An arginine on a helix near the N-terminus is the landmark of this site, with several of the antibody's light-chain side chains gathered around it. The target is a bacterial 4-carboxymuconolactone decarboxylase, and the binder is an antibody Fv.

Target sequence: MTVKQTAGRDNLGKLAPQFAALNDDVLFGEVWARESTLSLHDRSMITIACLMTSGDFPQLKAHFKMGKDHGISKDEAVEIVTHLAFYAGWPKAWSAMALIKEVYGE

Starting design: VH: EVQLVESGGGLVKPGGSLKLSCTASGFTFKEHHMSWVRQTPEKRLEWVAFINTGGTKTYYPDTVKGRFTISRDNAENTLYLQMSSLKSEDTAIYYCARIRRMAYDYWGLGTTLTVSS VL: DIQMTQSPSSLSASLGGRVTITCKASQDIHNALAWYQHKPGKGPRLLIHYANKLQPGIPSRFSGSGSGRDYSFSISNLEPEDVATYYCLQDLYDYSFGAGTKLELK

Predicted structure:
């Protein structure tokens, strides 16, 4: 059982322990923890938008999964990608839709 | 100045219940994860509960899981520990601890629970 | 569960001297380690976070080092105020403490 995000340490703890600690303890342990200022739902929406626009699809898939846990419905995820297709470009939107199918099903 | 003040300790018989409180001041309480940590008579420190900033996630070691419930009231800057089915091994000084960068950076003075016939 | 083996259990040293306390983790904890000072009648005080990062306001005569499973804590130029019990804490996935080291001055 874990009380915090551990993806940084689990994947990069040997190679980059300080990077891993900043990811787990500061990014997720402090920035994401400020839920009263900006909800987890809204934080996931803006993070998804950023990652889709930059084309960081492995991280985008992880953040669709987190967004689902934070209350982003499949319909909302589809609408986010549909909206952003007109700003970030259609090929990236097609790739993002494929990730929605993997995370939400259908 | 960061202050954490625990209260509600006392003497309880085995099987009994007790609720501890911790009043926080000098910092933005709702922005911090919080924890309860106890010091046993043998001077060992043991983590007993964790709660995230919003109170939506709680975690417990197996020794207290199912018997202890951590909660918080962010409007009143107060942390709680509801304890039930108390055992003699729960006898300890209970500390309220603030978390920063996932470590305990400030602690209260503690409140003493004694579980005895 | 990650177990922390702290040694020695007690030590006595001369004013102005230097002491070293060790903690060994049952597995690699990737520098997720803190050191605390505990005096009777008070709550523990954080001295060092992330194995070697001094907390603001803590004198530089306190230091930490180590990596992997093996960590050390040292006090140089010992002063009377350093009489206390010292604990390590791992915070990798959850929290567990070393058994403590009681420091006395001769």
């Amino acid at each position: 059982m874990t009380v915090k995000q551990t993806a940084g340490r689990d994947n990069l703890g040997k190679l980059a322990p300080q990077f891993a600690a900043l990811n787990d303890d500061v990014l997720f342990g402090e920035v994401w923890a400020r839920e009263s200022t900006l909800s987890l739902h809204d934080r996931s929406m803006i993070t998804i938008a950023c990652l889709m626009t930059s084309g960081d699809f492995p991280q985008l898939k992880a953040h669709f999964k987190m967004g689902k846990d934070h209350g982003i419905s499949k319909d909302e995820a589809v609408e986010i990608v549909t909206h952003l297709a007109f700003y970030a470009g259609w090929p990236k939107a097609w790739s993002a839709m494929a990730l929605i199918k993997e995370v939400y099903g259908e | 100045e960061v202050q954490l003040v625990e209260s509600g300790g006392g003497l309880v018989k085995p099987g009994g219940s007790l609720k501890l409180s911790c009043t926080a001041s000098g910092f933005t309480f709702k922005e911090h994860h919080m924890s309860w940590v106890r010091q046993t008579p043998e001077k060992r420190l043991e983590w007993v509960a964790f709660i995230n900033t919003g109170g939506t996630k709680t975690y417990y070691p197996d020794t207290v899981k199912g018997r202890f419930t951590i909660s918080r009231d962010n409007a009143e800057n107060t942390l709680y520990l509801q304890m039930s089915s108390l055992k003699s091994e729960d006898t300890a000084i209970y500390y309220c601890a603030r978390i920063r960068r996932m470590a305990y950076d400030y602690w209260g003075l503690g409140t003493t629970l004694t579980v005895s016939s | 569960d990650i177990q922390m083996t702290q040694s020695p259990s007690s030590l006595s040293a001369s004013l102005g001297g230097r002491v070293t306390i060790t903690c060994k983790a049952s597995q690699d904890i990737h520098n997720a380690l803190a050191w605390y000072q505990h005096k009777p009648g008070k709550g523990p005080r954080l001295l060092i976070h992330y194995a070697n990062k001094l907390q603001p306001g803590i004198p530089s005569r306190f230091s930490g080092s180590g990596s992997g499973r093996d960590y050390s804590f040292s006090i140089s130029n010992l002063e009377p105020e350093d009489v206390a019990t010292y604990y390590c804490l791992q915070d990798l996935y959850d929290y567990s403490f070393g058994a403590g080291t009681k420091l006395e001055l001769k």

All structures and outcomes here are computed, and none has been checked by experiment. Numbering is sequential along each chain. Residues marked heavy or light are the binder's, and each candidate is compared with the incumbent, the best design so far.

## Light Tyr95Asn

Light Tyr95, in CDR-L3, only grazes target Val3. My guess from the prediction is that Tyr95Asn weakens binding severely, so the starting design stays. No reliable pose emerges. So light a contact hardly explains the loss, but the ring may also support the neighbouring loops.

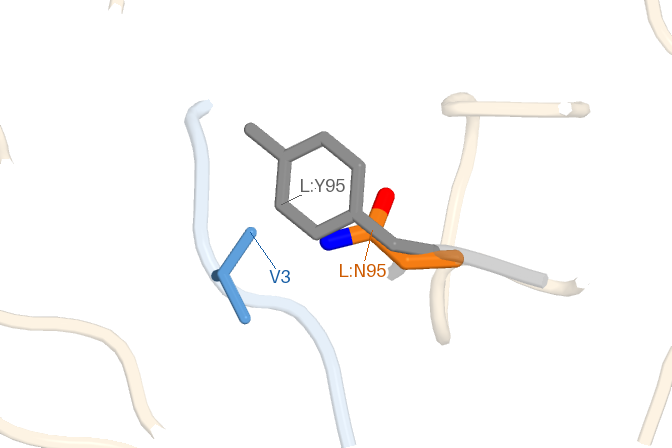
Light Tyr95Asn, laid onto the earlier pose beside target Val3, with the old side chain gray, the new one orange and target residues blue. Each close-up shows one of several predicted models, with close polar atoms joined by dashes; the text counts only contacts that most of the models share.

## Light Tyr95His

The same tyrosine at the edge of target Val3 now becomes histidine. If this edit were made, binding would probably be badly compromised, and it is dropped. Again the complex cannot be placed with confidence. A smaller, more polar ring apparently cannot supply tyrosine's bulk or hydrophobic surface.

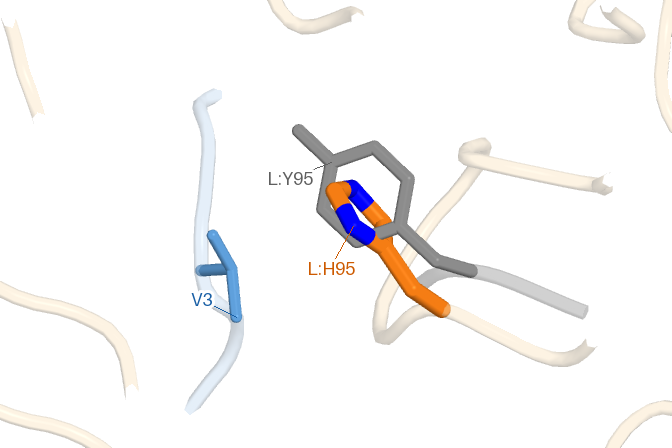
Light Tyr95His next to target Val3.

## Light Ala32Ile and Leu92Phe

Light Ala32 in CDR-L1 brushes target Arg9, and light Leu92 in CDR-L3 rests against it. Together, these edits sharply decrease predicted affinity, and neither is kept. There is no dependable pose to inspect. Two larger side chains may crowd the arginine, though either edit alone could be responsible.

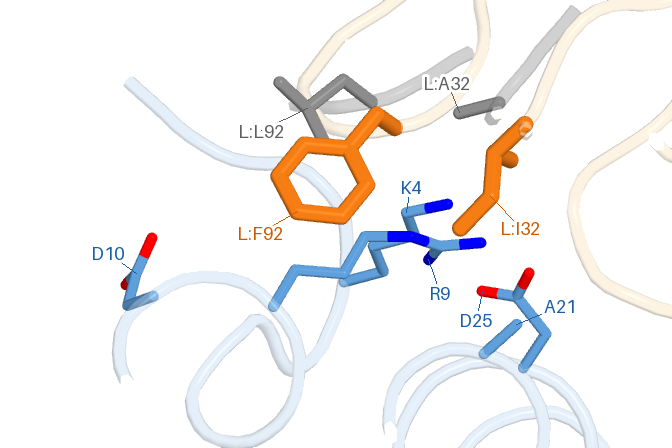
Light Ala32Ile and Leu92Phe, laid onto the earlier pose near target Lys4, Arg9, Asp10, Ala21 and Asp25.

## Light His30Tyr and Ala32Ser

Light His30 lies against target Arg9 and Gly13 and hydrogen-bonds to the Gly13 backbone, while light Ala32 just reaches Arg9. Once both edits are introduced, the Fv is predicted to bind more tightly, and it becomes the incumbent.

Light Tyr30 gives up the backbone bond but extends its packing to target Lys14. Light Ser32 hydrogen-bonds to Arg9. A broader ring along the helix and a compact polar partner for the arginine are both plausible gains, but the credit cannot be divided.

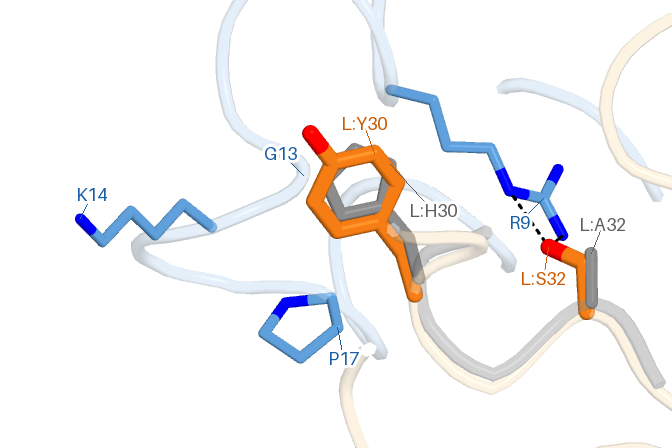
Light His30Tyr and Ala32Ser with target Arg9, Gly13, Lys14 and Pro17.

## Heavy Tyr59Val

Heavy Tyr59, in CDR-H2, covers target Met1 and Val3. With valine there, the candidate is expected to bind about as strongly as the incumbent, which stays.

Valine reaches both residues, so a smaller hydrophobic group seems sufficient. Elsewhere, heavy Lys57 bonds to the target Thr2 backbone, heavy Met102 meets Val3, and light Asp91 forms a salt bridge with Lys4. These gains may be offset as heavy Glu31 leaves target Arg34 and heavy Trp47 leaves Met1.

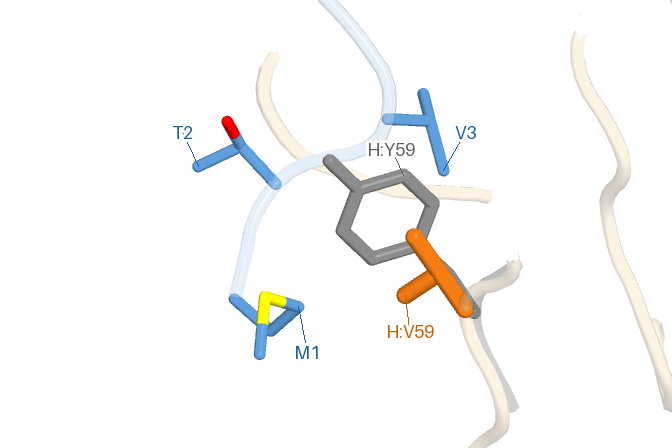
Heavy Tyr59Val beside target Met1, Thr2 and Val3.

## Heavy Arg101Gly

Heavy Arg101, in CDR-H3, leans on target Val26 and hydrogen-bonds through its backbone to Glu30. I expect from the prediction that Arg101Gly weakens binding drastically, so arginine stays. No convincing pose remains. Glycine could in principle keep the backbone bond, but it removes the packing and probably loosens the loop.

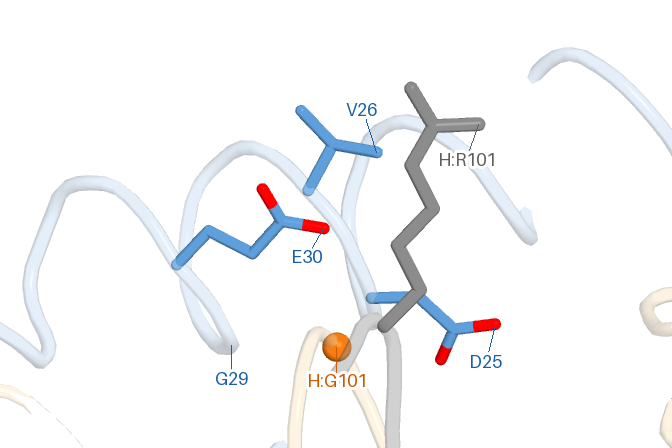
Heavy Arg101Gly with target Asp25, Val26, Gly29 and Glu30.

## Heavy Glu31Asn

Heavy Glu31, in CDR-H1, sits against target Arg34. It also forms a salt bridge there in the starting design, but not in the incumbent. With Glu31Asn, modelled binding improves, and the edit is carried forward.

Asparagine still packs against Arg34, so the contacts do not explain the gain. One possibility is that a neutral residue better suits a stretch of target that also carries Glu30 and Glu35.

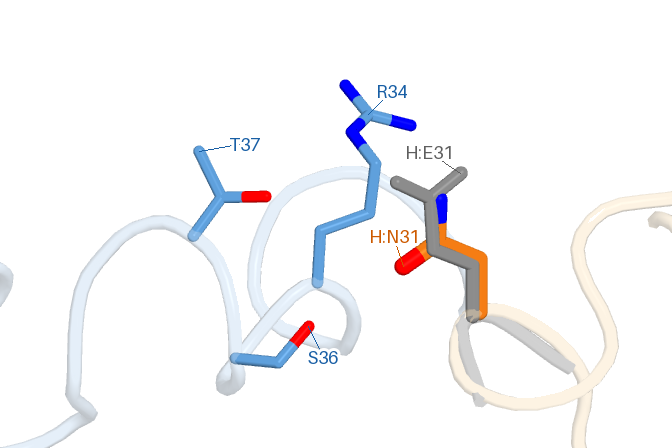
Heavy Glu31Asn near target Arg34, Ser36 and Thr37.

## Heavy Arg100Asn

Heavy Arg100, in CDR-H3, makes only glancing contact with target Glu30. The Arg100Asn edit greatly decreases computed affinity and is discarded. Asparagine makes the same marginal contact, which leaves the loss unexplained. Arginine may offer longer-range attraction to the acidic helix, or help shape its own loop.

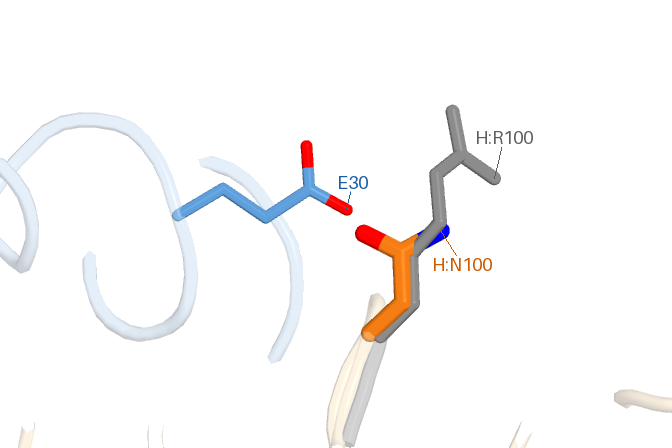
Heavy Arg100Asn beside target Glu30.

## Heavy His33Tyr and light Tyr50Asp

Heavy His33 hydrogen-bonds to the target Gly29 backbone. Light Tyr50, in CDR-L2, packs against target Gln18 and Ala21 and bonds to the backbone of Pro17 and Gln18. Once both are replaced, the Fv becomes a weaker binder in the prediction, and the incumbent stands.

Heavy Tyr33 trades the hydrogen bond for packing on target Ala33. Light Asp50 gains a salt bridge with Arg9, but loses the ring's contacts and sits near the like charge of Asp25. Light Tyr95 also slips off Val3. These costs seem to outweigh the new bridge, though neither edit is tested alone.

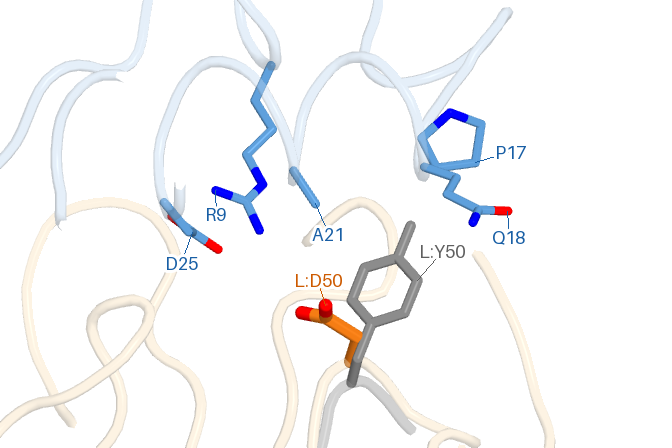
Light Tyr50Asp among target Arg9, Pro17, Gln18, Ala21 and Asp25.

## Heavy Gly54Val

Heavy Gly54, in CDR-H2, has no consistent contact with the target. The Gly54Val candidate is predicted to bind more strongly than the incumbent and replaces it. Valine packs against target Glu35, probably against the nonpolar stem of its side chain, adding contact where glycine offers none.

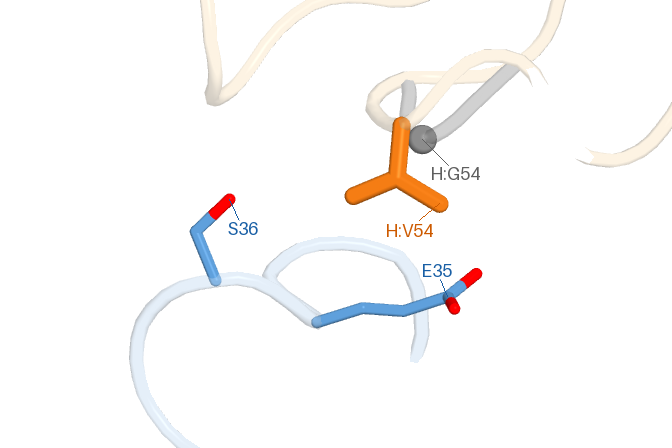
Heavy Gly54Val next to target Glu35 and Ser36.

## Light Tyr30Arg

Light Tyr30 spans target Arg9, Gly13 and Lys14. Going by the prediction, my guess is that Tyr30Arg weakens binding, so tyrosine stays.

Arginine keeps the Arg9 contact and forms a salt bridge with target Asp10, but leaves Gly13 and Lys14. Light Tyr93 loses its own bond to Asp10, and light Leu92 loses Arg9. Light Tyr50 now reaches Arg9 and light Lys53 bonds to Gln18, apparently without compensating. The bridge seems to displace an existing bond while sacrificing the ring's fit.

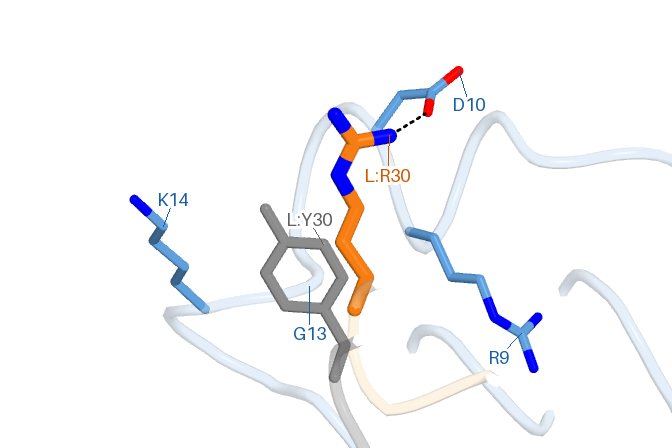
Light Tyr30Arg with target Arg9, Asp10, Gly13 and Lys14.

## Heavy Phe50Ser

Heavy Phe50, in CDR-H2, presses against target Val3. If it became serine, predicted binding would suffer, so the edit is set aside. Serine scarcely reaches Val3, probably leaving a gap in the hydrophobic cover around it. A new contact between heavy His33 and target Ala33 does not make up the difference.

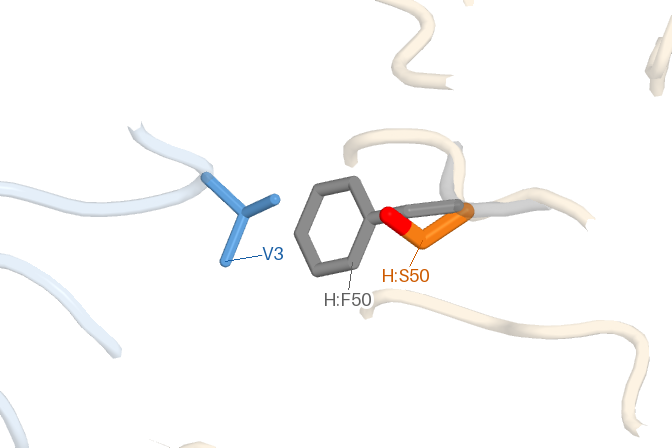
Heavy Phe50Ser beside target Val3.

## Light Ser32Tyr

Light Ser32 hydrogen-bonds to target Arg9. Changing it to tyrosine steeply decreases predicted affinity, and serine is retained.

Tyrosine packs against Arg9 and Asp25 and bonds to Asp25, while light Leu92 and Tyr93 add contacts with Arg9. However, the serine's bond is gone, as is the incumbent's salt bridge between light Asp91 and target Lys4. Despite the extra contacts, bulk here may disturb the fit, which would be consistent with the earlier pair containing Ala32Ile.

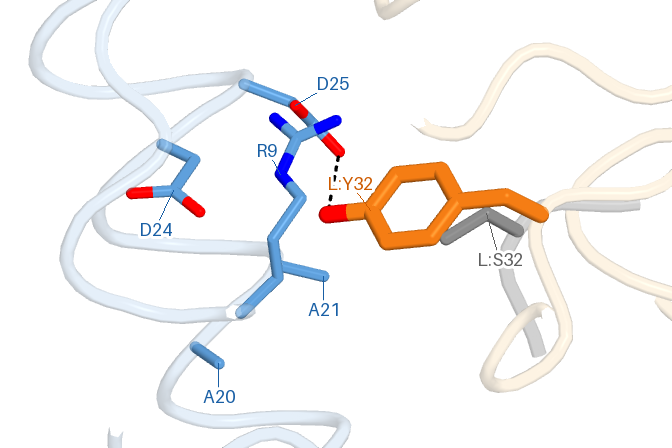
Light Ser32Tyr among target Arg9, Ala20, Ala21, Asp24 and Asp25.

## Heavy Thr53Ser

Heavy Thr53, in CDR-H2, packs against target Ala33 and hydrogen-bonds to its backbone. Once Thr53Ser is introduced, the Fv is expected to be a weaker binder, so threonine stays.

Serine keeps the bond but loses the packing. Heavy His33 picks up contact with Ala33 and loses its bond to the target Gly29 backbone. Threonine's methyl group may both fill space and keep that histidine in position.

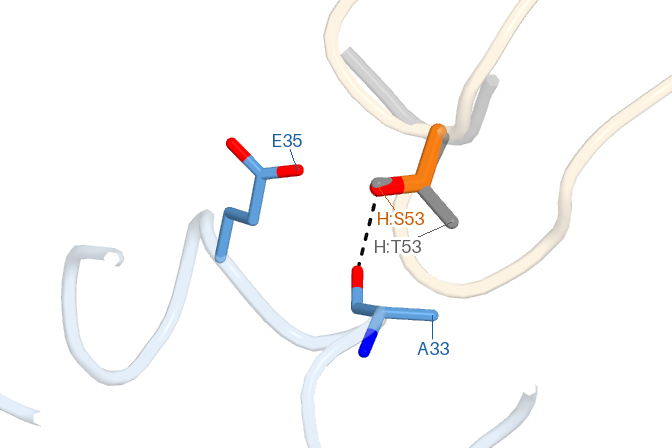
Heavy Thr53Ser with target Ala33 and Glu35.

## Light Lys53Tyr

Light Lys53, in CDR-L2, makes no lasting target contact. The Lys53Tyr candidate is modelled to bind about as strongly as the incumbent and is not adopted. Tyrosine hydrogen-bonds to target Gln18, but a bond at the rim probably gains little over one to water.

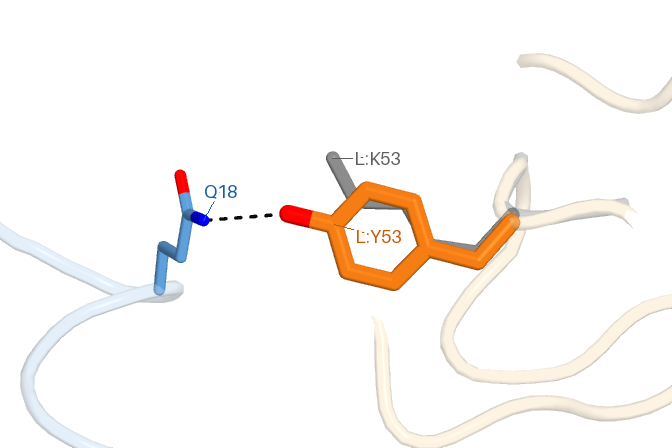
Light Lys53Tyr beside target Gln18.

## The resulting design

The overall best carries light His30Tyr and Ala32Ser with heavy Glu31Asn and Gly54Val. It is predicted to bind far better than the starting design, with a confidently modelled interface.

Final design: VH: EVQLVESGGGLVKPGGSLKLSCTASGFTFKNHHMSWVRQTPEKRLEWVAFINTVGTKTYYPDTVKGRFTISRDNAENTLYLQMSSLKSEDTAIYYCARIRRMAYDYWGLGTTLTVSS VL: DIQMTQSPSSLSASLGGRVTITCKASQDIYNSLAWYQHKPGKGPRLLIHYANKLQPGIPSRFSGSGSGRDYSFSISNLEPEDVATYYCLQDLYDYSFGAGTKLELK

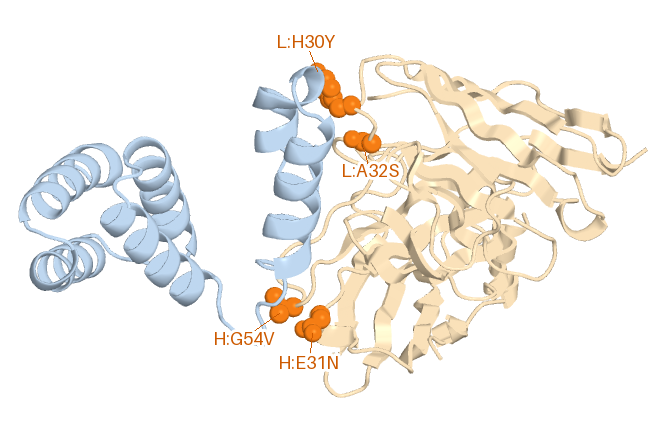
The whole final complex, with the target pale blue, the binder pale orange and side chains that differ from the start as orange spheres.

## What this target wants

Around target Arg9, the predictions favor an aromatic ring at light 30 and a small hydrogen-bonding residue at light 32, with light Leu92 alongside. Light Tyr50 covers Ala21, light Tyr93 bonds to Asp10, and light Asp91 pairs with Lys4.

At target Val3, they favor large hydrophobic rings at heavy 50 and light 95, while heavy 59 tolerates valine. Near target Val26 and Glu30, they favor keeping heavy Arg100 and Arg101. From target Gly29 to Glu35, the preferred set is heavy His33 and Thr53 for backbone bonds, neutral Asn31 against Arg34, and Val54 for packing.

The predictions argue against bulk at light 32, trimming side chains that seem to support the loops, and trading a well-seated ring for a salt bridge.